Mutating a minibinder against a Roadblock/LAMTOR2 domain

The starting design was a 65-residue minibinder that laid one strand along the edge of its target's β-sheet and rested two helices against a neighbouring hydrophobic surface. The target was a Roadblock/LAMTOR2 domain-containing protein from Aliiroseovarius, possibly a single domain of it. All structures and binding effects described here are predictions, and experiments might show something different.

Target sequence: MLQSDMAGDTPVSLDDALTAAMQSVPNCVAAGYIDMQTGFLLGLEGRDDDSMAALENMSTSIANLILGQGISAFEKLLSSGEESQGSGFGEIAIYSGDRLYLLLRRADQPDHVVCFVSKGHTNVGLALAKSTSKMNMISAAV

Starting binder sequence: NDPGRGVVEVELRQRPGDEPVTVVLASRDKAFVRRAARLIHASEADRRWLLDLLIRYGWVEPKPN

Predicted complex (target, then binder):
Amino acid sequence: MLQSDMAGDTPVSLDDALTAAMQSVPNCVAAGYIDMQTGFLLGLEGRDDDSMAALENMSTSIANLILGQGISAFEKLLSSGEESQGSGFGEIAIYSGDRLYLLLRRADQPDHVVCFVSKGHTNVGLALAKSTSKMNMISAAV
Amino acid sequence: NDPGRGVVEVELRQRPGDEPVTVVLASRDKAFVRRAARLIHASEADRRWLLDLLIRYGWVEPKPN
Repeated sequence: MLQSDMAGDTPVSLDDALTAAMQSVPNCVAAGYIDMQTGFLLGLEGRDDDSMAALENMSTSIANLILGQGISAFEKLLSSGEESQGSGFGEIAIYSGDRLYLLLRRADQPDHVVCFVSKGHTNVGLALAKSTSKMNMISAAV
Repeated sequence: NDPGRGVVEVELRQRPGDEPVTVVLASRDKAFVRRAARLIHASEADRRWLLDLLIRYGWVEPKPN
């Protein structure tokens, strides 16, 4: 019953949506919602302090990377001199150390990004499929 | 699963012999995916520059030494 799952007459908070999404994303230890125009985390949930701190530290960096003055150097490398006309990335996953970072851009609000942190041995294909499947639920809570 | 989404996987190293950082880029923007695929053929210096950028912005923890 989709109506009972959506709690139609009760607002679903962003914190609740992130918590629920974390349950679907494999080995997930933190999730965040970032407004790249401001660099603010609008929501943050986590299972360990190190992963939550990493997301807090990254929020301004994500905004600066995607929308800020530093992104042009990154896009020039990717473009190799070719002018971009499209929307840019949709999803980025980064394996580093013992963590897998997932960044998913909202298609209907491209200034907003959902970030998930999973353990480093997590399969990226599965993680992307599961996190993508939760984007509509998260978006409805914003 | 999404038929319009392209995916590119790339390994980046600070220096030869280091354990790599793996970056997976995905997008429905075909021009972006085509540009990102060029990283597969990028020089070691360009890959290191991209890794240094990720470290600078806090996405990747730098290796000691």

On the binder's second strand, Thr22, Val24 and Ala26 made backbone hydrogen bonds with the target strand running from Gly90 to Tyr95. The binder's helices covered target Phe74, Leu77 and Leu78. Binder Trp59 sat in a hydrophobic pocket, while binder Arg5 formed a salt bridge with target Glu91. Each candidate was made from, and compared with, the best design so far, called the incumbent.

The first candidate carried V24M, and the modelled interaction got weaker. In the middle of the paired strand, binder Val24 had hydrogen-bonded to the backbone of target Ala93 and packed against Ala93 and Val124. The methionine version could not be placed reliably on the target. Short, β-branched valine favors a strand, and a longer, more flexible side chain may have fitted this site poorly.

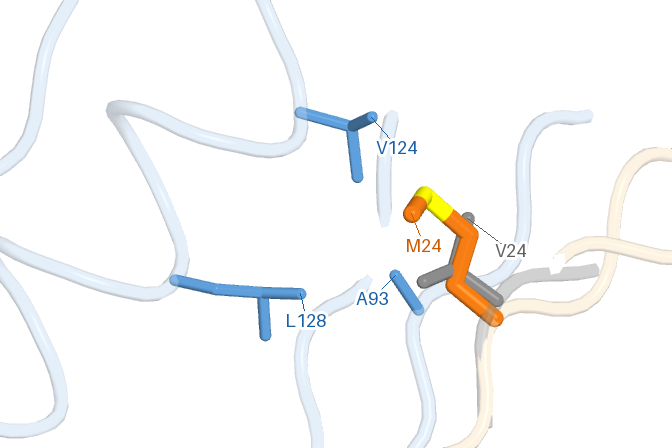
V24M is shown with target Ala93, Val124 and Leu128, with the old side chain in gray, the new one in orange and target residues in blue. Only one of the repeated predictions is pictured each time, with dashes for its possible hydrogen bonds; the text follows the consensus of the predictions, so the two can differ.

R35L, in the binder's first helix, was expected to reduce affinity. Arginine had lain against target Leu78 and Ser79 and hydrogen-bonded to the serine. With leucine there was no dependable pose to inspect, but the loss of a long side chain with a polar tip was a plausible cause.

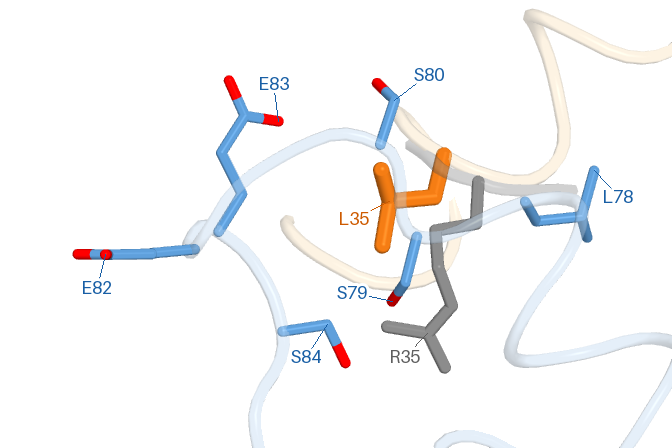
R35L is shown near target Leu78, Ser79, Ser80 and Glu82.

F32G, in the same helix, left the modelled interaction about as strong as before. The ring had touched target Leu78, Gly88 and Phe89, whereas glycine made no lasting contact, and binder Leu39 also lost touch with target Leu78. The contacts did not explain why so much packing could go at no evident cost. The starting design remained the incumbent.

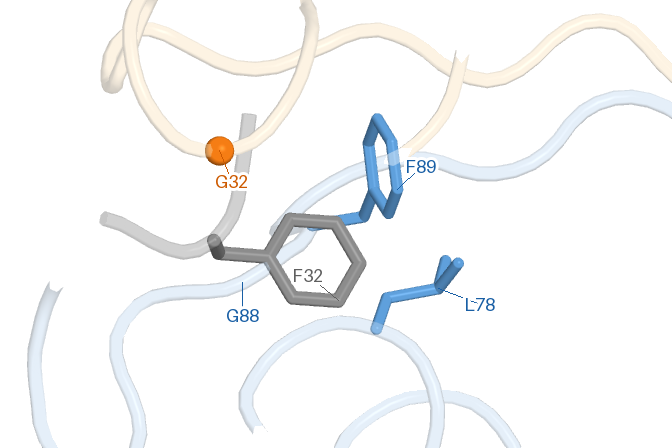
F32G is shown with target Leu78, Gly88 and Phe89.

With W59F, in the loop after the binder's second helix, the modelled interaction got stronger. Phenylalanine kept tryptophan's contacts with target Met58, Ile62, Leu65, Ile94 and Leu103, and added Tyr101 and a backbone hydrogen bond to Ser96. Both binder helices gained contacts too, although binder Val23 left target Ile94. The smaller ring, which lacks a polar NH, probably settled more comfortably into the pocket. W59F was carried forward.

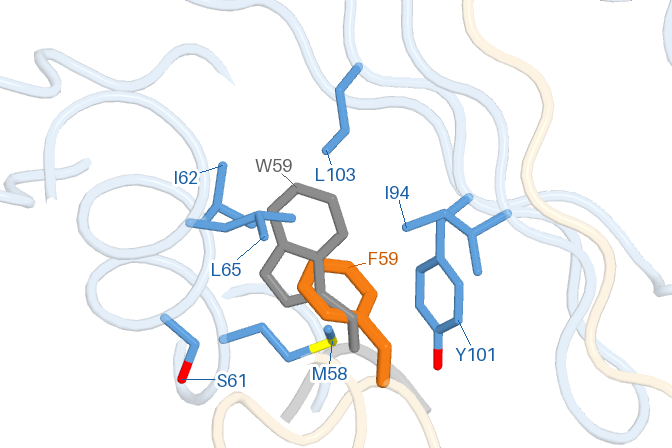
W59F is shown among target Met58, Ile62, Leu65, Ile94, Tyr101 and Leu103.

Next came S27V, at the end of the paired strand, which was expected to lower affinity. Serine had hydrogen-bonded to the backbone of target Gly88 and packed against Phe89. Valine, having no hydroxyl, lost that bond and only grazed Phe89. A new salt bridge from binder Arg28 to target Glu91 apparently did not compensate.

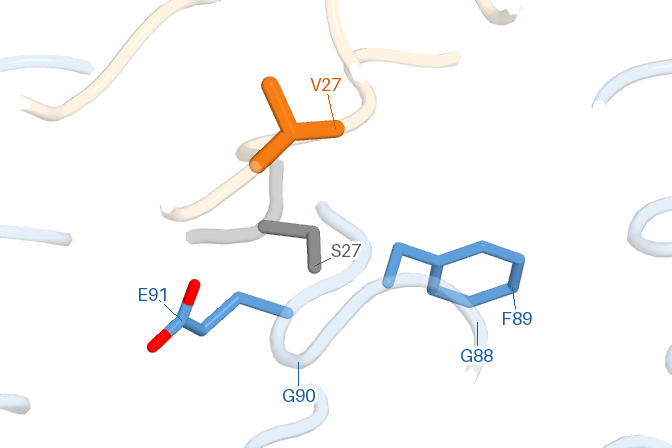
S27V is shown beside target Gly88, Phe89, Gly90 and Glu91.

R5D reversed a charge in the binder's N-terminal loop and weakened the modelled interaction. Arginine had paired with target Glu91 and hydrogen-bonded to Thr132, but aspartate found no stable partner. The binder also slid along the target strand, so that its Val24 paired with target Tyr95 instead of Ala93. Repulsion from Glu91 may have encouraged this two-residue slip in register.

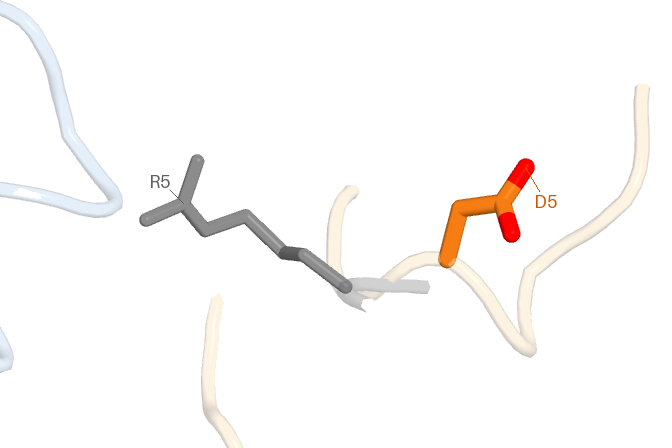
R5D is shown with the old binder laid onto the new pose.

V10F, on the binder's first strand, was expected to enhance affinity. Neither valine nor phenylalanine made persistent contact with the target. Elsewhere, binder Asp29 gained packing against target Gly86 and a hydrogen bond to the Gly88 backbone. The ring may have acted through the binder's own fold, though the contacts offered no direct explanation. V10F joined W59F in the incumbent.

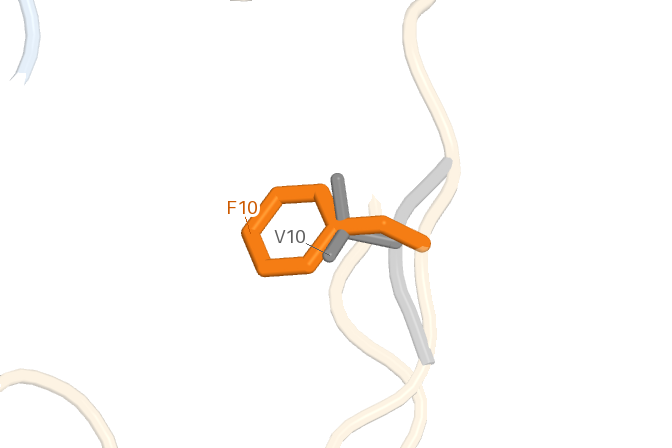
V10F is shown with no target residue near enough to draw.

The candidate with R5E had a much weaker modelled interaction. The salt bridge to target Glu91 disappeared, glutamate held no steady contact, and binder Val24 again moved from target Ala93 to Tyr95. Two acids of different lengths had now produced the same slip, which suggested that charge mattered more than reach.

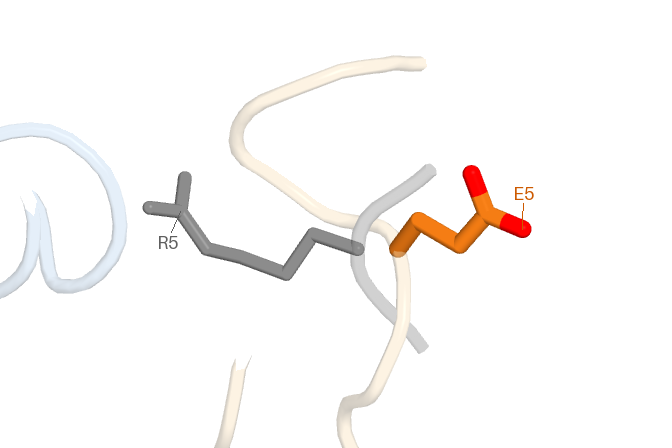
R5E is shown with the old binder superimposed on the new pose.

D2L, in the same loop, strengthened the modelled interaction. Aspartate had made no regular contact, whereas leucine packed against Leu128 and Thr132 on a target helix. Binder Val24 traded target Val124 for Leu128, and binder Leu54 reached target Ile94, although binder Phe59 lost its backbone hydrogen bond. Covering more nonpolar surface from a previously idle position was the likely benefit, and D2L was kept.

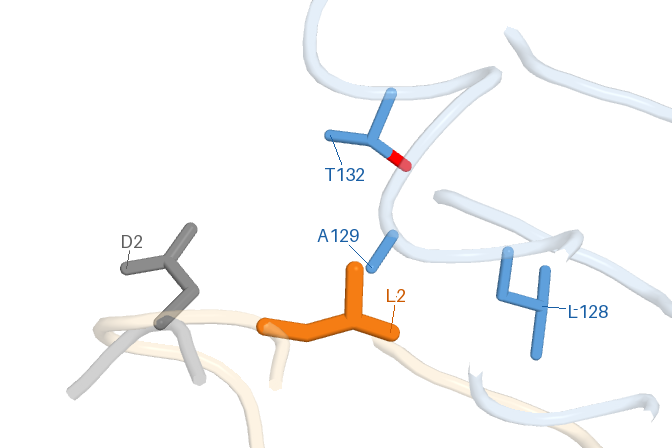
D2L is shown with target Leu128, Ala129 and Thr132.

For R35F, the expectation was reduced affinity. Where arginine had rested on target Leu78 and Ser79, phenylalanine lay among Ile71, Phe74, Glu75 and Phe89 in a shifted pose. Binder Val24 paired with target Tyr95, and binder Arg5 lost its salt bridge. The ring seemed to find hydrophobic company at the expense of the wider interface. Together with R35L, this suggested that the position preferred a polar tip.

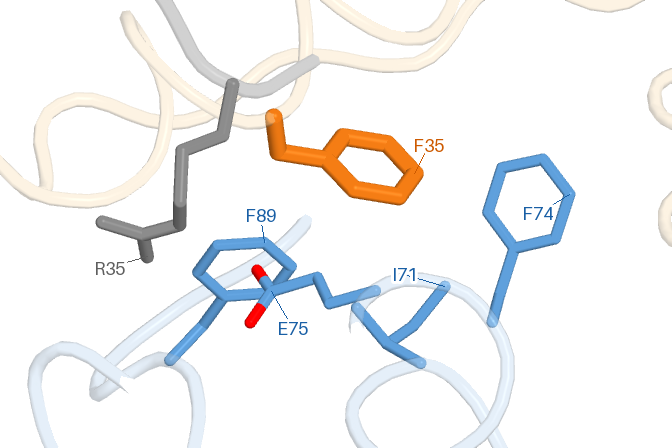
R35F is shown with target Ile71, Phe74, Glu75 and Phe89, with the old binder laid onto the new pose.

F59I made the modelled interaction weaker. Isoleucine still touched target Leu65, Ile94 and Tyr101, and its backbone hydrogen-bonded to Ser96, but it no longer reached Met58, Ile62 or Leu103. Hydrophobicity alone was evidently not enough. Of the three side chains tried here, phenylalanine appeared to match the pocket's size and shape best.

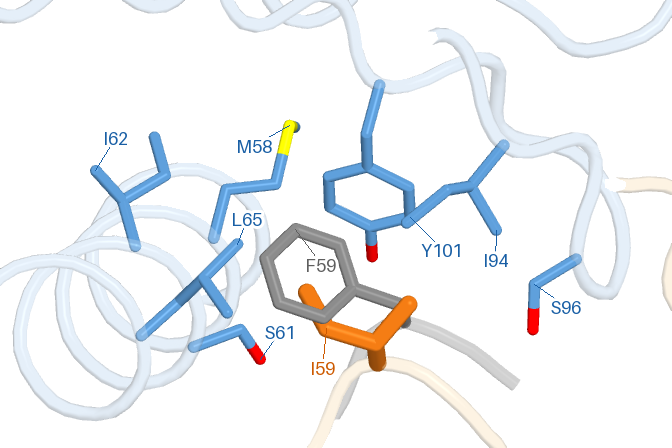
F59I is shown among target Met58, Ile62, Leu65, Ile94, Ser96 and Tyr101.

D29H, in the loop before the binder's first helix, had little effect on expected affinity and was not kept. Aspartate had touched target Gly86 and hydrogen-bonded to the backbones of Ser87 and Gly88, while histidine simply leaned on Ser87. Hydrogen bonds to a flexible loop compete with water, which may be why these were dispensable.

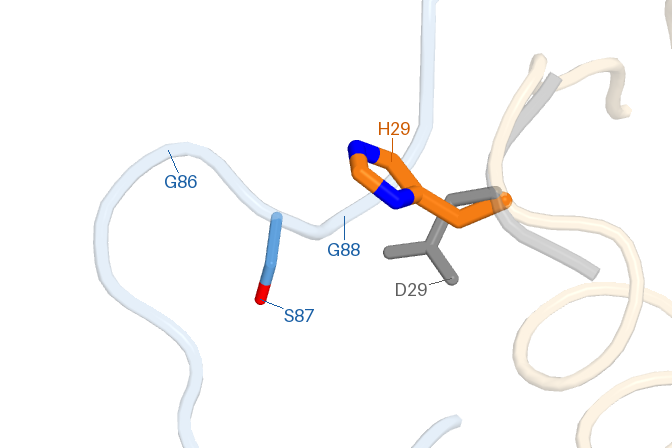
D29H is shown beside target Gly86, Ser87 and Gly88.

When D46T was introduced into the binder's second helix, the modelled interaction grew stronger. Aspartate had sat against target Leu77, and threonine packed against Phe74 instead. Binder Leu25 also gained target Phe89, while binder Asp29 exchanged its bonds to the target backbone for one to Ser87. An uncharged side chain with a methyl group probably suited this greasy patch better than a carboxylate, which is costly to strip of water. This candidate became the incumbent.

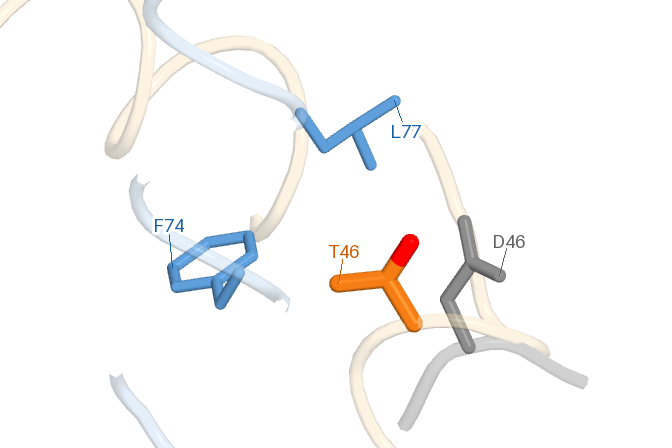
D46T is shown with target Phe74 and Leu77.

After D29N, expected affinity was essentially unchanged. Asparagine preserved the hydrogen bond to target Ser87, though not the packing against it. As with histidine, the negative charge seemed unnecessary here. The incumbent retained its aspartate.

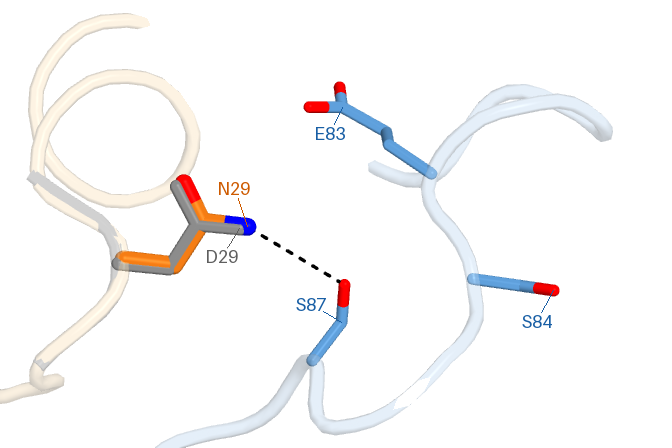
D29N is shown near target Glu83, Ser84 and Ser87.

A26S, on the paired strand, made the modelled interaction neither clearly stronger nor weaker. Serine maintained alanine's backbone bonds to target Gly90 and Glu91 and its packing against Glu91, and added a hydrogen bond to that glutamate. The new bond may only have repaid the cost of taking a hydroxyl out of water. Alanine stayed.

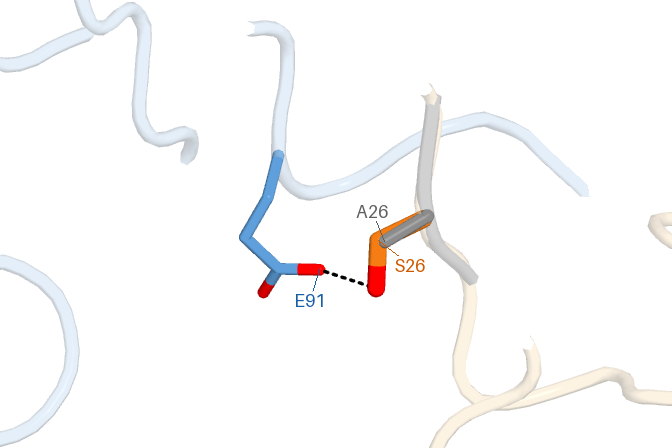
A26S is shown next to target Glu91.

The candidate bearing F32L was predicted to bind about as well as the incumbent. Leucine held on to target Leu78, Gly88 and Phe89 but gave up the ring's contacts with Glu75 and Ser87. Since glycine had also been tolerated, this side chain apparently contributed less than its many neighbours implied. The mutation was not carried forward.

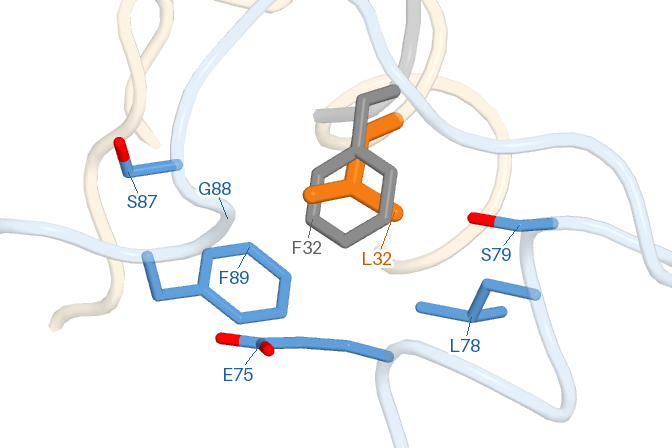
F32L is shown among target Glu75, Leu78, Ser87, Gly88 and Phe89.

L54K, in the binder's second helix, was expected to reduce affinity sharply. Leucine had packed against target Leu65 and Ile94, both of which also lined the pocket for binder Phe59. Lysine kept only the Ile94 contact. The size of the penalty probably reflected a charge placed in nonpolar surroundings, on top of the lost packing.

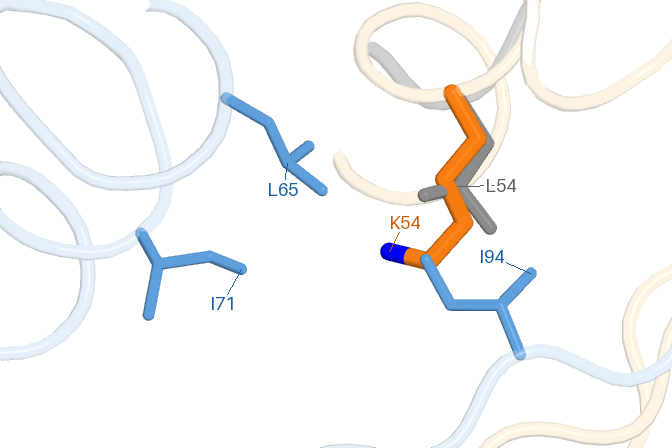
L54K is shown with target Leu65, Ile71 and Ile94.

With R5H, the modelled interaction held roughly steady, and the incumbent stayed in place. Histidine replaced the salt bridge to target Glu91 with a hydrogen bond, while binder Leu2 lost target Leu128 and touched Glu91. Set beside the two acidic mutations, this suggested that a full positive charge was optional so long as the side chain could partner the glutamate.

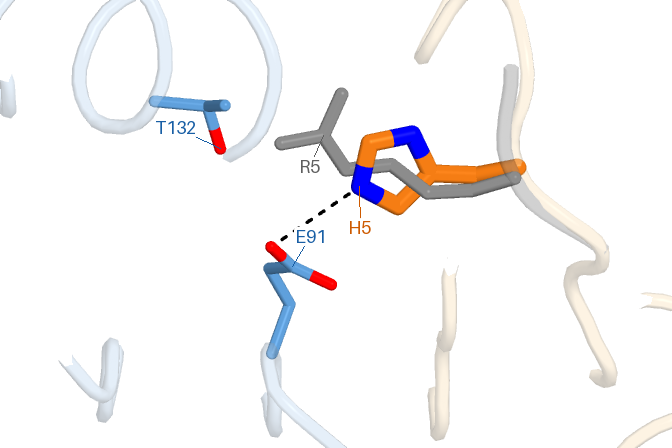
R5H is shown with target Glu91 and Thr132.

The best design overall was the D46T candidate, which also carried W59F, V10F and D2L. Its modelled interaction was far stronger than that of the starting design, and its interface was predicted with confidence.

Final binder sequence: NLPGRGVVEFELRQRPGDEPVTVVLASRDKAFVRRAARLIHASEATRRWLLDLLIRYGFVEPKPN

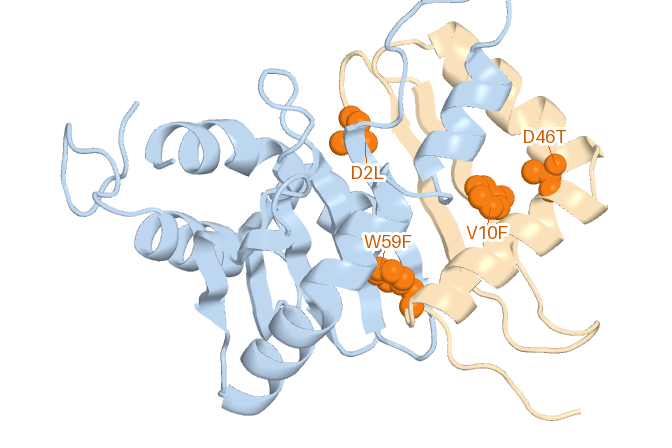
The whole final complex is shown with the target in pale blue, the binder in pale orange and the side chains that differ from the start as orange spheres.

Against this target, the predictions favored a binder strand paired through positions 22, 24 and 26 with the target's Gly90 to Tyr95 edge, with compact valine at 24 and a hydrogen-bonding serine at 27. Around target Leu65 and Ile94, they favored leucine at binder position 54 and phenylalanine at 59, ahead of both tryptophan and isoleucine. They also preferred uncharged threonine at 46 against target Phe74, and leucine at 2 against target Leu128 and Thr132. Phenylalanine at 10 helped without any steady contact of its own.

Among the binder's polar positions, the predictions favored arginine or histidine at 5 as a partner for target Glu91, and arginine at 35 near target Leu78. Positions 26, 29 and 32 tolerated the mutations tried. The changes to avoid, for predicted affinity, were above all an acid at 5 or lysine at 54, and also a hydrophobic replacement at 27 or 35, methionine at 24, or a side chain too small to fill the pocket at 59.